The binder, a nanobody, covers a surface of the UPF0146 protein A4E40_01169 from Methanomicrobiales where the ends of two helices, their neighboring loops and strands, and the C-terminal tail come together. All structures and binding changes described here are computational predictions, and none has been checked by measurement.

Target sequence: MAGLKHIERNIASYIAKYYHNVAEIGVGQNPETALILRDYGVKVFCTDIRPSPTIPGVRIVCDDIFAPNLELYRGLDLIYSIRPHEEMMPGLIALAREVDCDLLVYHLGFEGFQNGGELIDCGVILHRYFRGQNPSNRVF

Starting binder sequence: QLQLVESGGGLVQAGGSMRLSCAASGTITNYYMGWHRQAPGKQRELVAKISDDGAFYDDSVKGRFTISRDNTKNTVYLQMNSLKVEDTAVYYCAADRNGYRSEIYWGQGTQVTVSS

Here is the predicted structure of the unmutated complex.
Amino acid sequence: MAGLKHIERNIASYIAKYYHNVAEIGVGQNPETALILRDYGVKVFCTDIRPSPTIPGVRIVCDDIFAPNLELYRGLDLIYSIRPHEEMMPGLIALAREVDCDLLVYHLGFEGFQNGGELIDCGVILHRYFRGQNPSNRVF
Amino acid sequence: QLQLVESGGGLVQAGGSMRLSCAASGTITNYYMGWHRQAPGKQRELVAKISDDGAFYDDSVKGRFTISRDNTKNTVYLQMNSLKVEDTAVYYCAADRNGYRSEIYWGQGTQVTVSS
Repeated sequence: MAGLKHIERNIASYIAKYYHNVAEIGVGQNPETALILRDYGVKVFCTDIRPSPTIPGVRIVCDDIFAPNLELYRGLDLIYSIRPHEEMMPGLIALAREVDCDLLVYHLGFEGFQNGGELIDCGVILHRYFRGQNPSNRVF
Repeated sequence: QLQLVESGGGLVQAGGSMRLSCAASGTITNYYMGWHRQAPGKQRELVAKISDDGAFYDDSVKGRFTISRDNTKNTVYLQMNSLKVEDTAVYYCAADRNGYRSEIYWGQGTQVTVSS
């Protein structure tokens, strides 16, 4: 059981170290990263364009990344997405820029979008495609 | 403006225990509260942080340290067990309001010295 969730644990541990108020975009049916983040004390909610199962302790909101309700994202320090479809990537970058927060993405395998952004090895490879105003000194 | 005052530091033998306290000048509800430490010649590093929903620990202290909070007393604690010489540092309490753009409030620190 534990080994089957190593991707989500590695992502959540990295995020919990540096971020406090985050959203997962395109959660689908796997809220495991968000559940781990909640247990670490991170404020987290999830979005998806499609209906998702109700999960106790995690807020999941229906929202379209290409016509987002921007009030949902006000004050976030990170948006992240796990295995997003390639067509979502311009929307994720646009949202991160509008909110002025970091964007982290986990891609399936060794795939990337465009030049791949900044690579982060935290036991899995995360890609940072956008940095908010104070990305390099966020240590809380 | 939230003011933070640490107490409880001092000298302790390796293998011993110590409890730090951080008294805040106002409500700590809606704050992420944390403990950081800075050893001589080293950068300040996160030790543990806590919100209403849970806690996160640096790998170097997992299983030995426990962060807790008492919102009725506006106080945060760090219980440190199985102390090692490497835990010697100035320990700082920190508070970060919900929202990236808020200023982080820092205490003045309390010295913890672990002797062999």

In the starting model, target Phe140 lies among binder Tyr32, His36, Lys49, Ala94, Asp96 and Ile104. Target His20 forms hydrogen bonds with binder Tyr32, Lys49 and Asp96, while binder Phe56 rests against the helices. Every change below is made in the binder, and each mutant is compared with the parent sequence, meaning the best design at that point.

## Mutant 1: Y32T/A95L

Predicted binding is reduced by Y32T/A95L. In the parent, Tyr32 of CDR1 hydrogen-bonds to the backbone of target His20 and lies against His20 and Phe140, whereas Ala95 of CDR3 only grazes Phe140. The mutant cannot be placed reliably on the target, and either the lost ring or the bulkier leucine could be responsible.

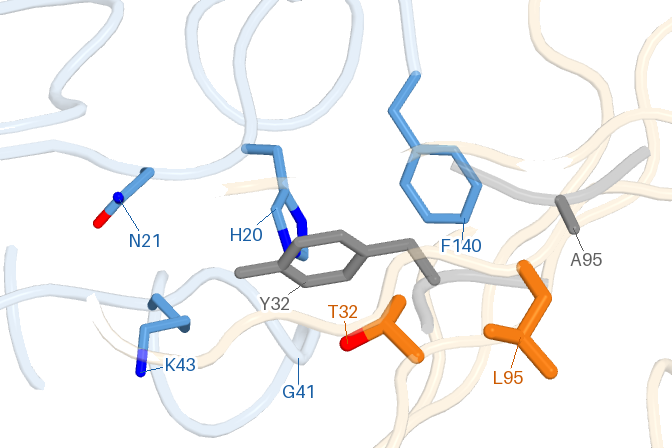
Y32T/A95L, with old side chains in gray, new ones in orange, and target residues including His20 and Phe140 in blue. Dashes in these pictures mark polar contacts in a single prediction; the text goes by what most predictions agree on, which may be fewer bonds.

## Mutant 2: Y32N/R101S

Y32N/R101S is computed to be strongly unfavorable. It removes both the Tyr32 ring and the CDR3 arginine that forms a salt bridge with target Asp100, and no dependable complex emerges. Together with mutant 1, this suggests that small polar residues suit position 32 poorly, although neither mutant isolates that change.

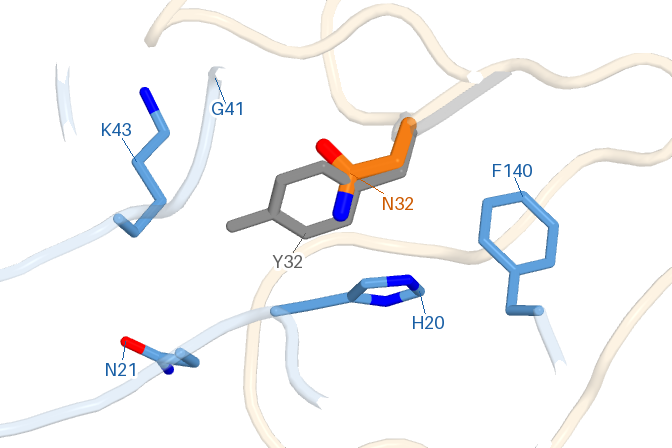
Y32N overlaid on the parent's pose, near target His20, Gly41 and Phe140.

## Mutant 3: F56Y

With F56Y, predicted binding is greatly reduced. Phe56 of CDR2 sits against target Ala16, Lys17 and Tyr40, but the mutant's binding orientation is uncertain. Tyrosine adds only a hydroxyl, so this helical patch may lack the room or the hydrogen-bond partner that the group needs.

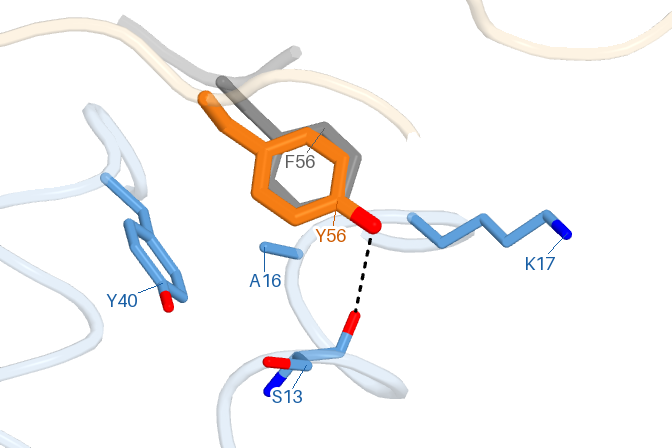
F56Y beside target Ser13, Ala16, Lys17 and Tyr40.

## Mutant 4: Y32F/D96T

Y32F/D96T improves predicted binding and becomes the parent sequence. Phe32 gives up the hydrogen bond to the target His20 backbone, but stays against His20 and Phe140 and also reaches Gly41 and Val42. In CDR3, Thr96 keeps contact with target Phe140 while losing the aspartate's interactions with His20 and its salt bridge to Arg138. The bridge from binder Arg101 to target Asp100 also disappears.

A less polar setting for the target's phenyl ring may outweigh these losses, since polar groups are costly to strip of water. The shares of the two changes cannot be separated.

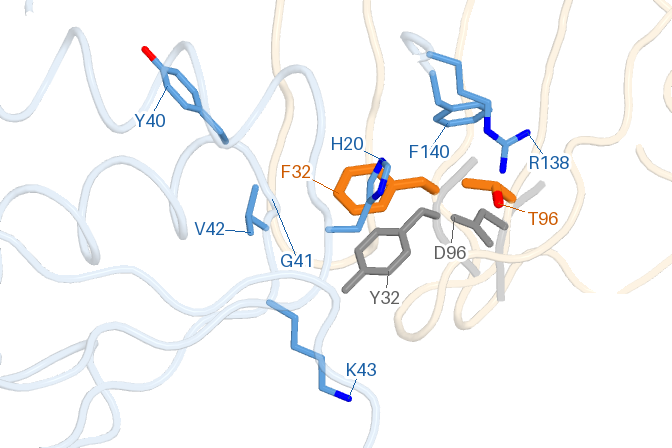
Y32F/D96T with target His20, Gly41, Val42, Arg138 and Phe140.

## Mutant 5: I104V

I104V is computed to be favorable and is carried forward. Ile104 of CDR3 touches target Arg138 and Phe140, and the shorter valine retains only Phe140. Binder Leu46 and Lys49 also lose their contact with that ring. Because these are all losses, the contacts do not explain the gain.

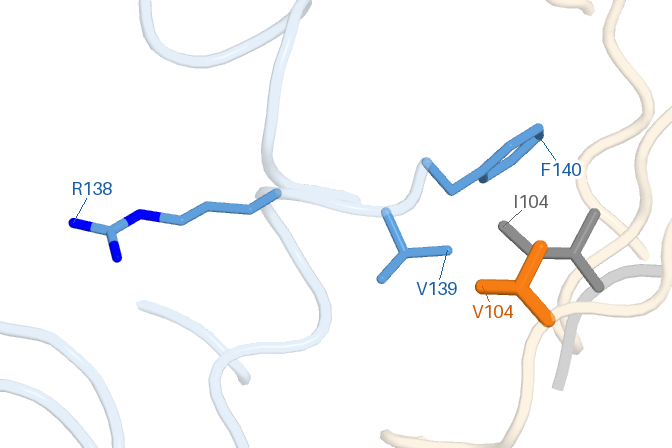
I104V next to target Arg138, Val139 and Phe140.

## Mutant 6: R101Q

Predicted binding is essentially unchanged by R101Q, so the parent sequence stays. Here Arg101 lies against target Asp77 and Asn134 and hydrogen-bonds to the Asp100 backbone. Glutamine keeps only the Asn134 contact, while binder Lys49 meets target Phe140 and binder Asn98 meets target Lys43. The positive charge at position 101 appears dispensable in this background.

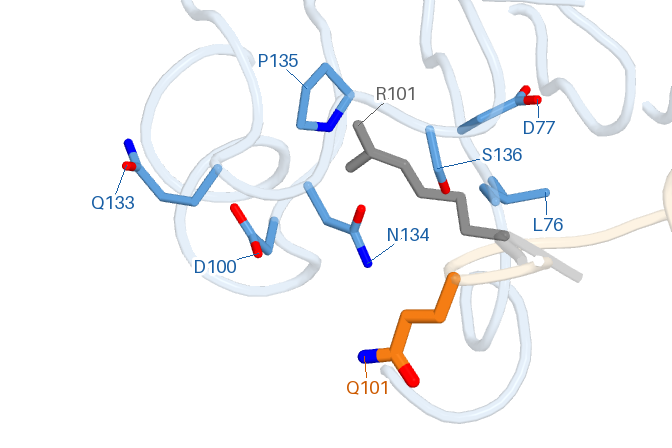
R101Q near target Asp77, Asp100 and Asn134.

## Mutant 7: N98E/V104E

The CDR3 pair N98E/V104E reduces predicted binding. Asn98 only skims target His20 and Lys43, and Glu98 remains peripheral. Glu104 makes no lasting contact, whereas valine touched target Phe140. The binder shifts, drawing its Lys49 toward target Ala16 and Tyr19 and its Phe32 and His36 away from Phe140. A carboxylate is plausibly a poor neighbor for that ring, though Glu98 may contribute.

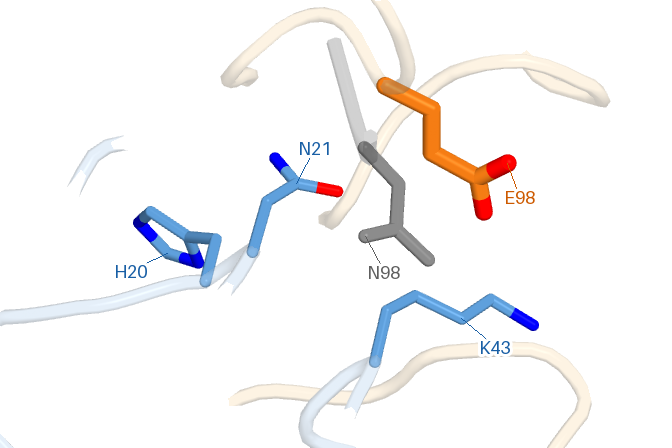
N98E near target His20, Asn21 and Lys43.

## Mutant 8: F56Y

In the current parent sequence, F56Y is computed to be unfavorable. Phe56 spans target Ser13, Ala16, Lys17 and Tyr40, while tyrosine holds only Ala16 and Tyr40. Renewed contact between binder Lys49 and target Phe140 does not compensate. The hydroxyl probably keeps the ring from settling fully against the helix, consistent with mutant 3.

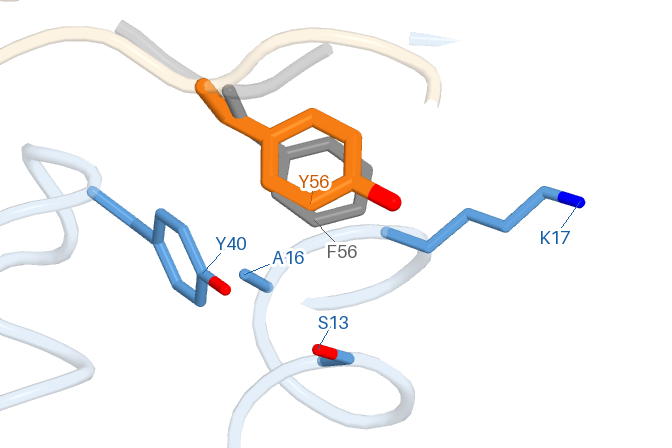
F56Y against target Ser13, Ala16, Lys17 and Tyr40.

## Mutant 9: A55V/F56L

Predicted binding is sharply reduced for A55V/F56L, and the model gives no trustworthy placement. Ala55 of CDR2 lightly brushes target Asp39, Tyr40 and Gly41, where a branched valine might crowd the backbone. Leucine at position 56 is hydrophobic but lacks the flat face that phenylalanine presents to the helices. Either change could account for the loss.

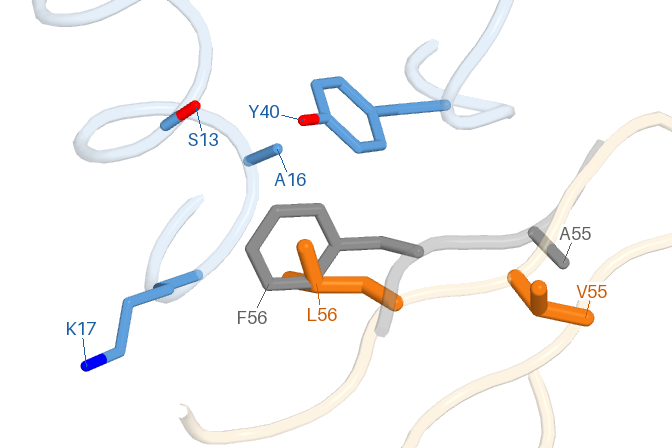
A55V/F56L with target Ser13, Ala16, Lys17 and Tyr40.

## Mutant 10: M33E/S51A

M33E/S51A is computed to be highly unfavorable. Ser51 of CDR2 hydrogen-bonds to the backbone of target Gly41, which an alanine side chain cannot do. Met33 of CDR1 has only marginal contact with target Phe140, but glutamate brings a charge near that ring. Without a reliable mutant complex, both explanations remain tentative.

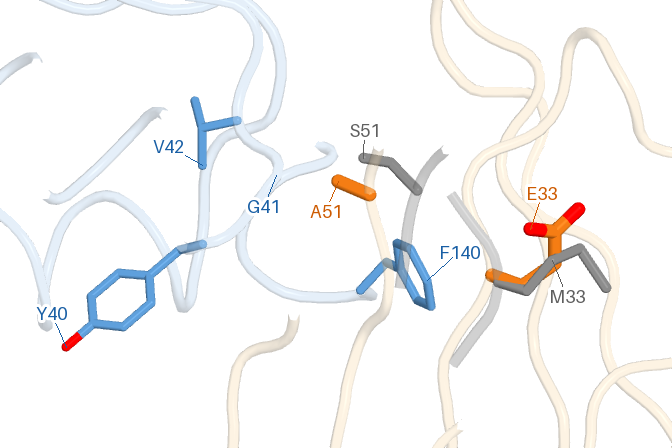
M33E/S51A overlaid on the parent's pose, with target Tyr40, Gly41, Val42 and Phe140.

## Mutant 11: D53T/N98G

With D53T/N98G, predicted binding is improved, and both changes enter the parent sequence. Asp53 of CDR2 scarcely reaches target Arg38 and Gly41, whereas threonine rests on Arg38 and hydrogen-bonds to its backbone. Gly98, like the asparagine before it, stays at the fringe of target His20. Binder Tyr100 gains contact with target Asn134, and binder Phe32 leaves target Gly41. The threonine contacts offer the simplest explanation, but glycine may also help CDR3 adjust.

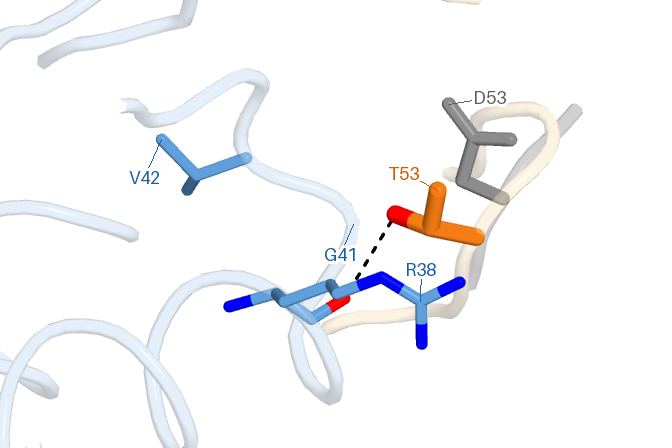
D53T beside target Arg38, Gly41 and Val42.

## Mutant 12: T96V/G98H

T96V/G98H reduces predicted binding. Valine touches target Phe140 as threonine does, and His98 only grazes target Asn21 and Lys43. Further along CDR3, Tyr100 loses target Asn134 while Arg101 gains a hydrogen bond to the target Asp100 backbone. These contacts give no clear cause, although the threonine hydroxyl or the flexibility of glycine may matter.

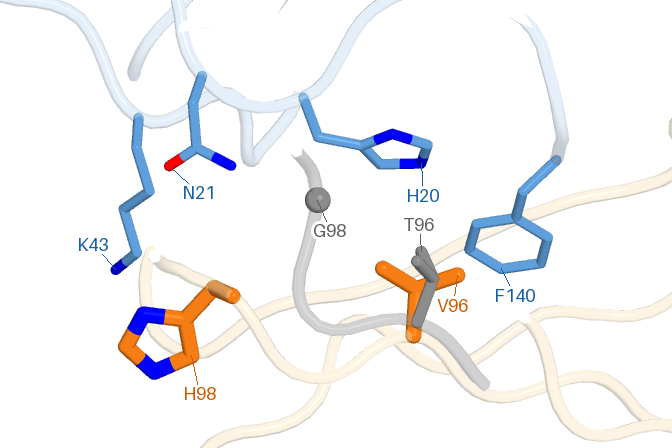
T96V/G98H with target His20, Asn21, Lys43 and Phe140.

## Mutant 13: R101H

R101H is computed to be favorable and is retained. In this parent, Arg101 makes only glancing contact with target Asp100 and Pro135. Histidine instead hydrogen-bonds to Asp100 and to the backbone of target Gln133. Neighboring binder Tyr100 leaves target Asn134, contacts Cys101 and forms a main-chain hydrogen bond with Leu76, while binder Phe32 reaches target Lys43. The compact ring seems to position its polar atoms better than flexible arginine or glutamine does, which may help the loop settle.

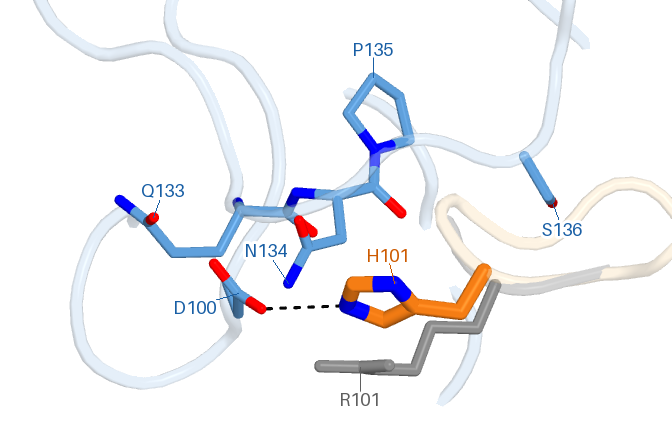
R101H near target Asp100, Gln133 and Pro135.

## Mutant 14: G34M/T96Y

Predicted binding is greatly reduced by G34M/T96Y. In the parent, Gly34 of CDR1 just reaches target Phe140, and Thr96 contacts both His20 and Phe140. The larger replacements each touch only His20. The binder moves, separating its Ala94 from target Phe140 and its Lys49 from target Lys17. The added bulk probably fills the space that Phe140 occupied.

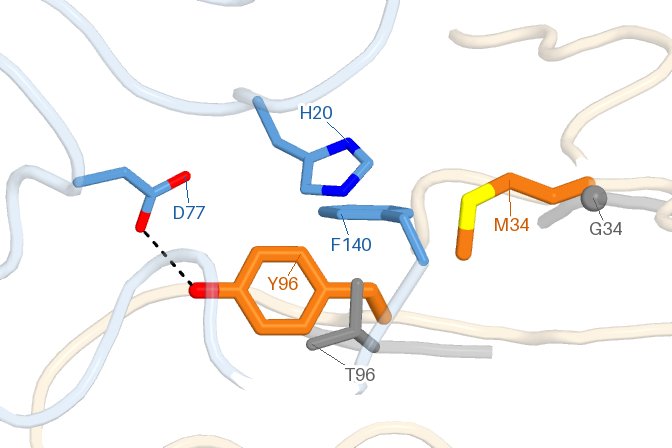
G34M/T96Y with target His20, Asp77 and Phe140.

## Mutant 15: F56Y/Y100T

F56Y/Y100T is computed to be unfavorable. Tyr56 loses contact with target Ser13, and binder Leu46 parts from target Lys17. In CDR3, the parent's Tyr100 lies among target Asp77, Cys101, Asp102, Gly132 and Pro135, hydrogen-bonding to Asp102 and the Gly132 backbone. Threonine keeps the main-chain bond to target Leu76 but trades the rest for interactions with Leu76, Asp100 and Asn134. Since F56Y alone reduces predicted binding in earlier parents, the effect of Y100T is unresolved.

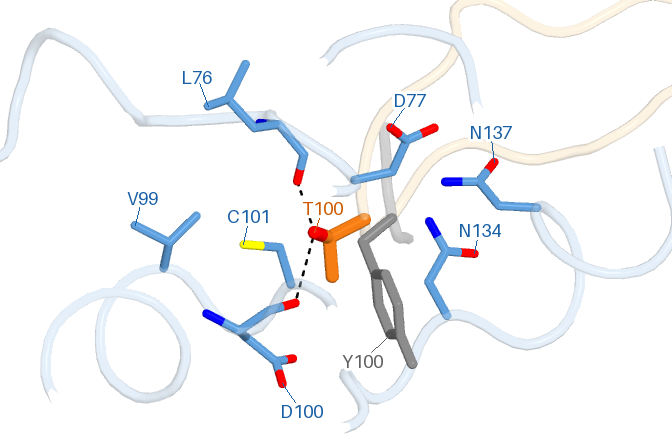
Y100T among target Leu76, Asp77, Asp100, Cys101 and Asn134.

## Final design and target preferences

The best design is mutant 13, which carries Y32F/D53T/D96T/N98G/R101H/I104V. Its predicted binding is greatly improved over the start, and its interface is modelled with confidence.

Final binder sequence: QLQLVESGGGLVQAGGSMRLSCAASGTITNYFMGWHRQAPGKQRELVAKISDTGAFYDDSVKGRFTISRDNTKNTVYLQMNSLKVEDTAVYYCAATRGGYHSEVYWGQGTQVTVSS

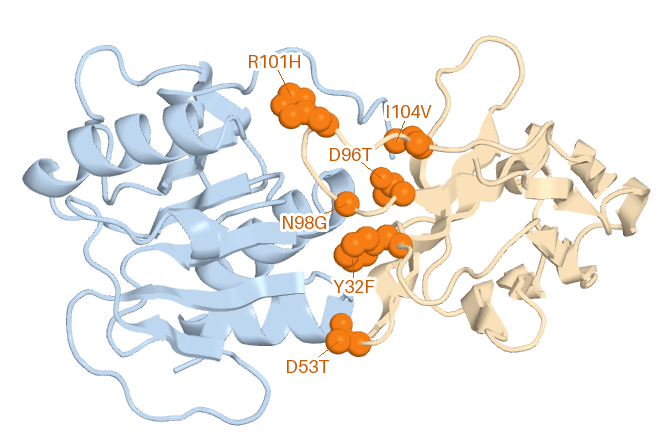
The final complex, with the target in pale blue, the binder in pale orange, and side chains that differ from the start as orange spheres.

The predictions favor a roomy, largely nonpolar cradle for target Phe140, formed by binder His36, Ala94, Thr96 and Val104, with Trp106 against target Val139. Binder Lys49 borders this cradle and hydrogen-bonds to target His20 and the backbone of Ala16 and Lys17. An aromatic residue at binder position 32 appears to suit the surface around target His20.

On the helices, the clearest preference is for phenylalanine at binder position 56, accompanied by small hydroxyl-bearing residues at 51 and 53 that bond to the target backbone. In CDR3, the models favor histidine at 101 opposite target Asp100. The best design also has glycine at 98 and a broadly engaged tyrosine at 100, although neither is tested alone.

The predictions argue most directly against tyrosine at binder position 56. On the evidence of paired changes only, they also disfavor small polar residues at 32, glutamate at 33 or 104, bulky side chains at 34 and 96, and loss of the Ser51 hydroxyl or the Phe56 ring.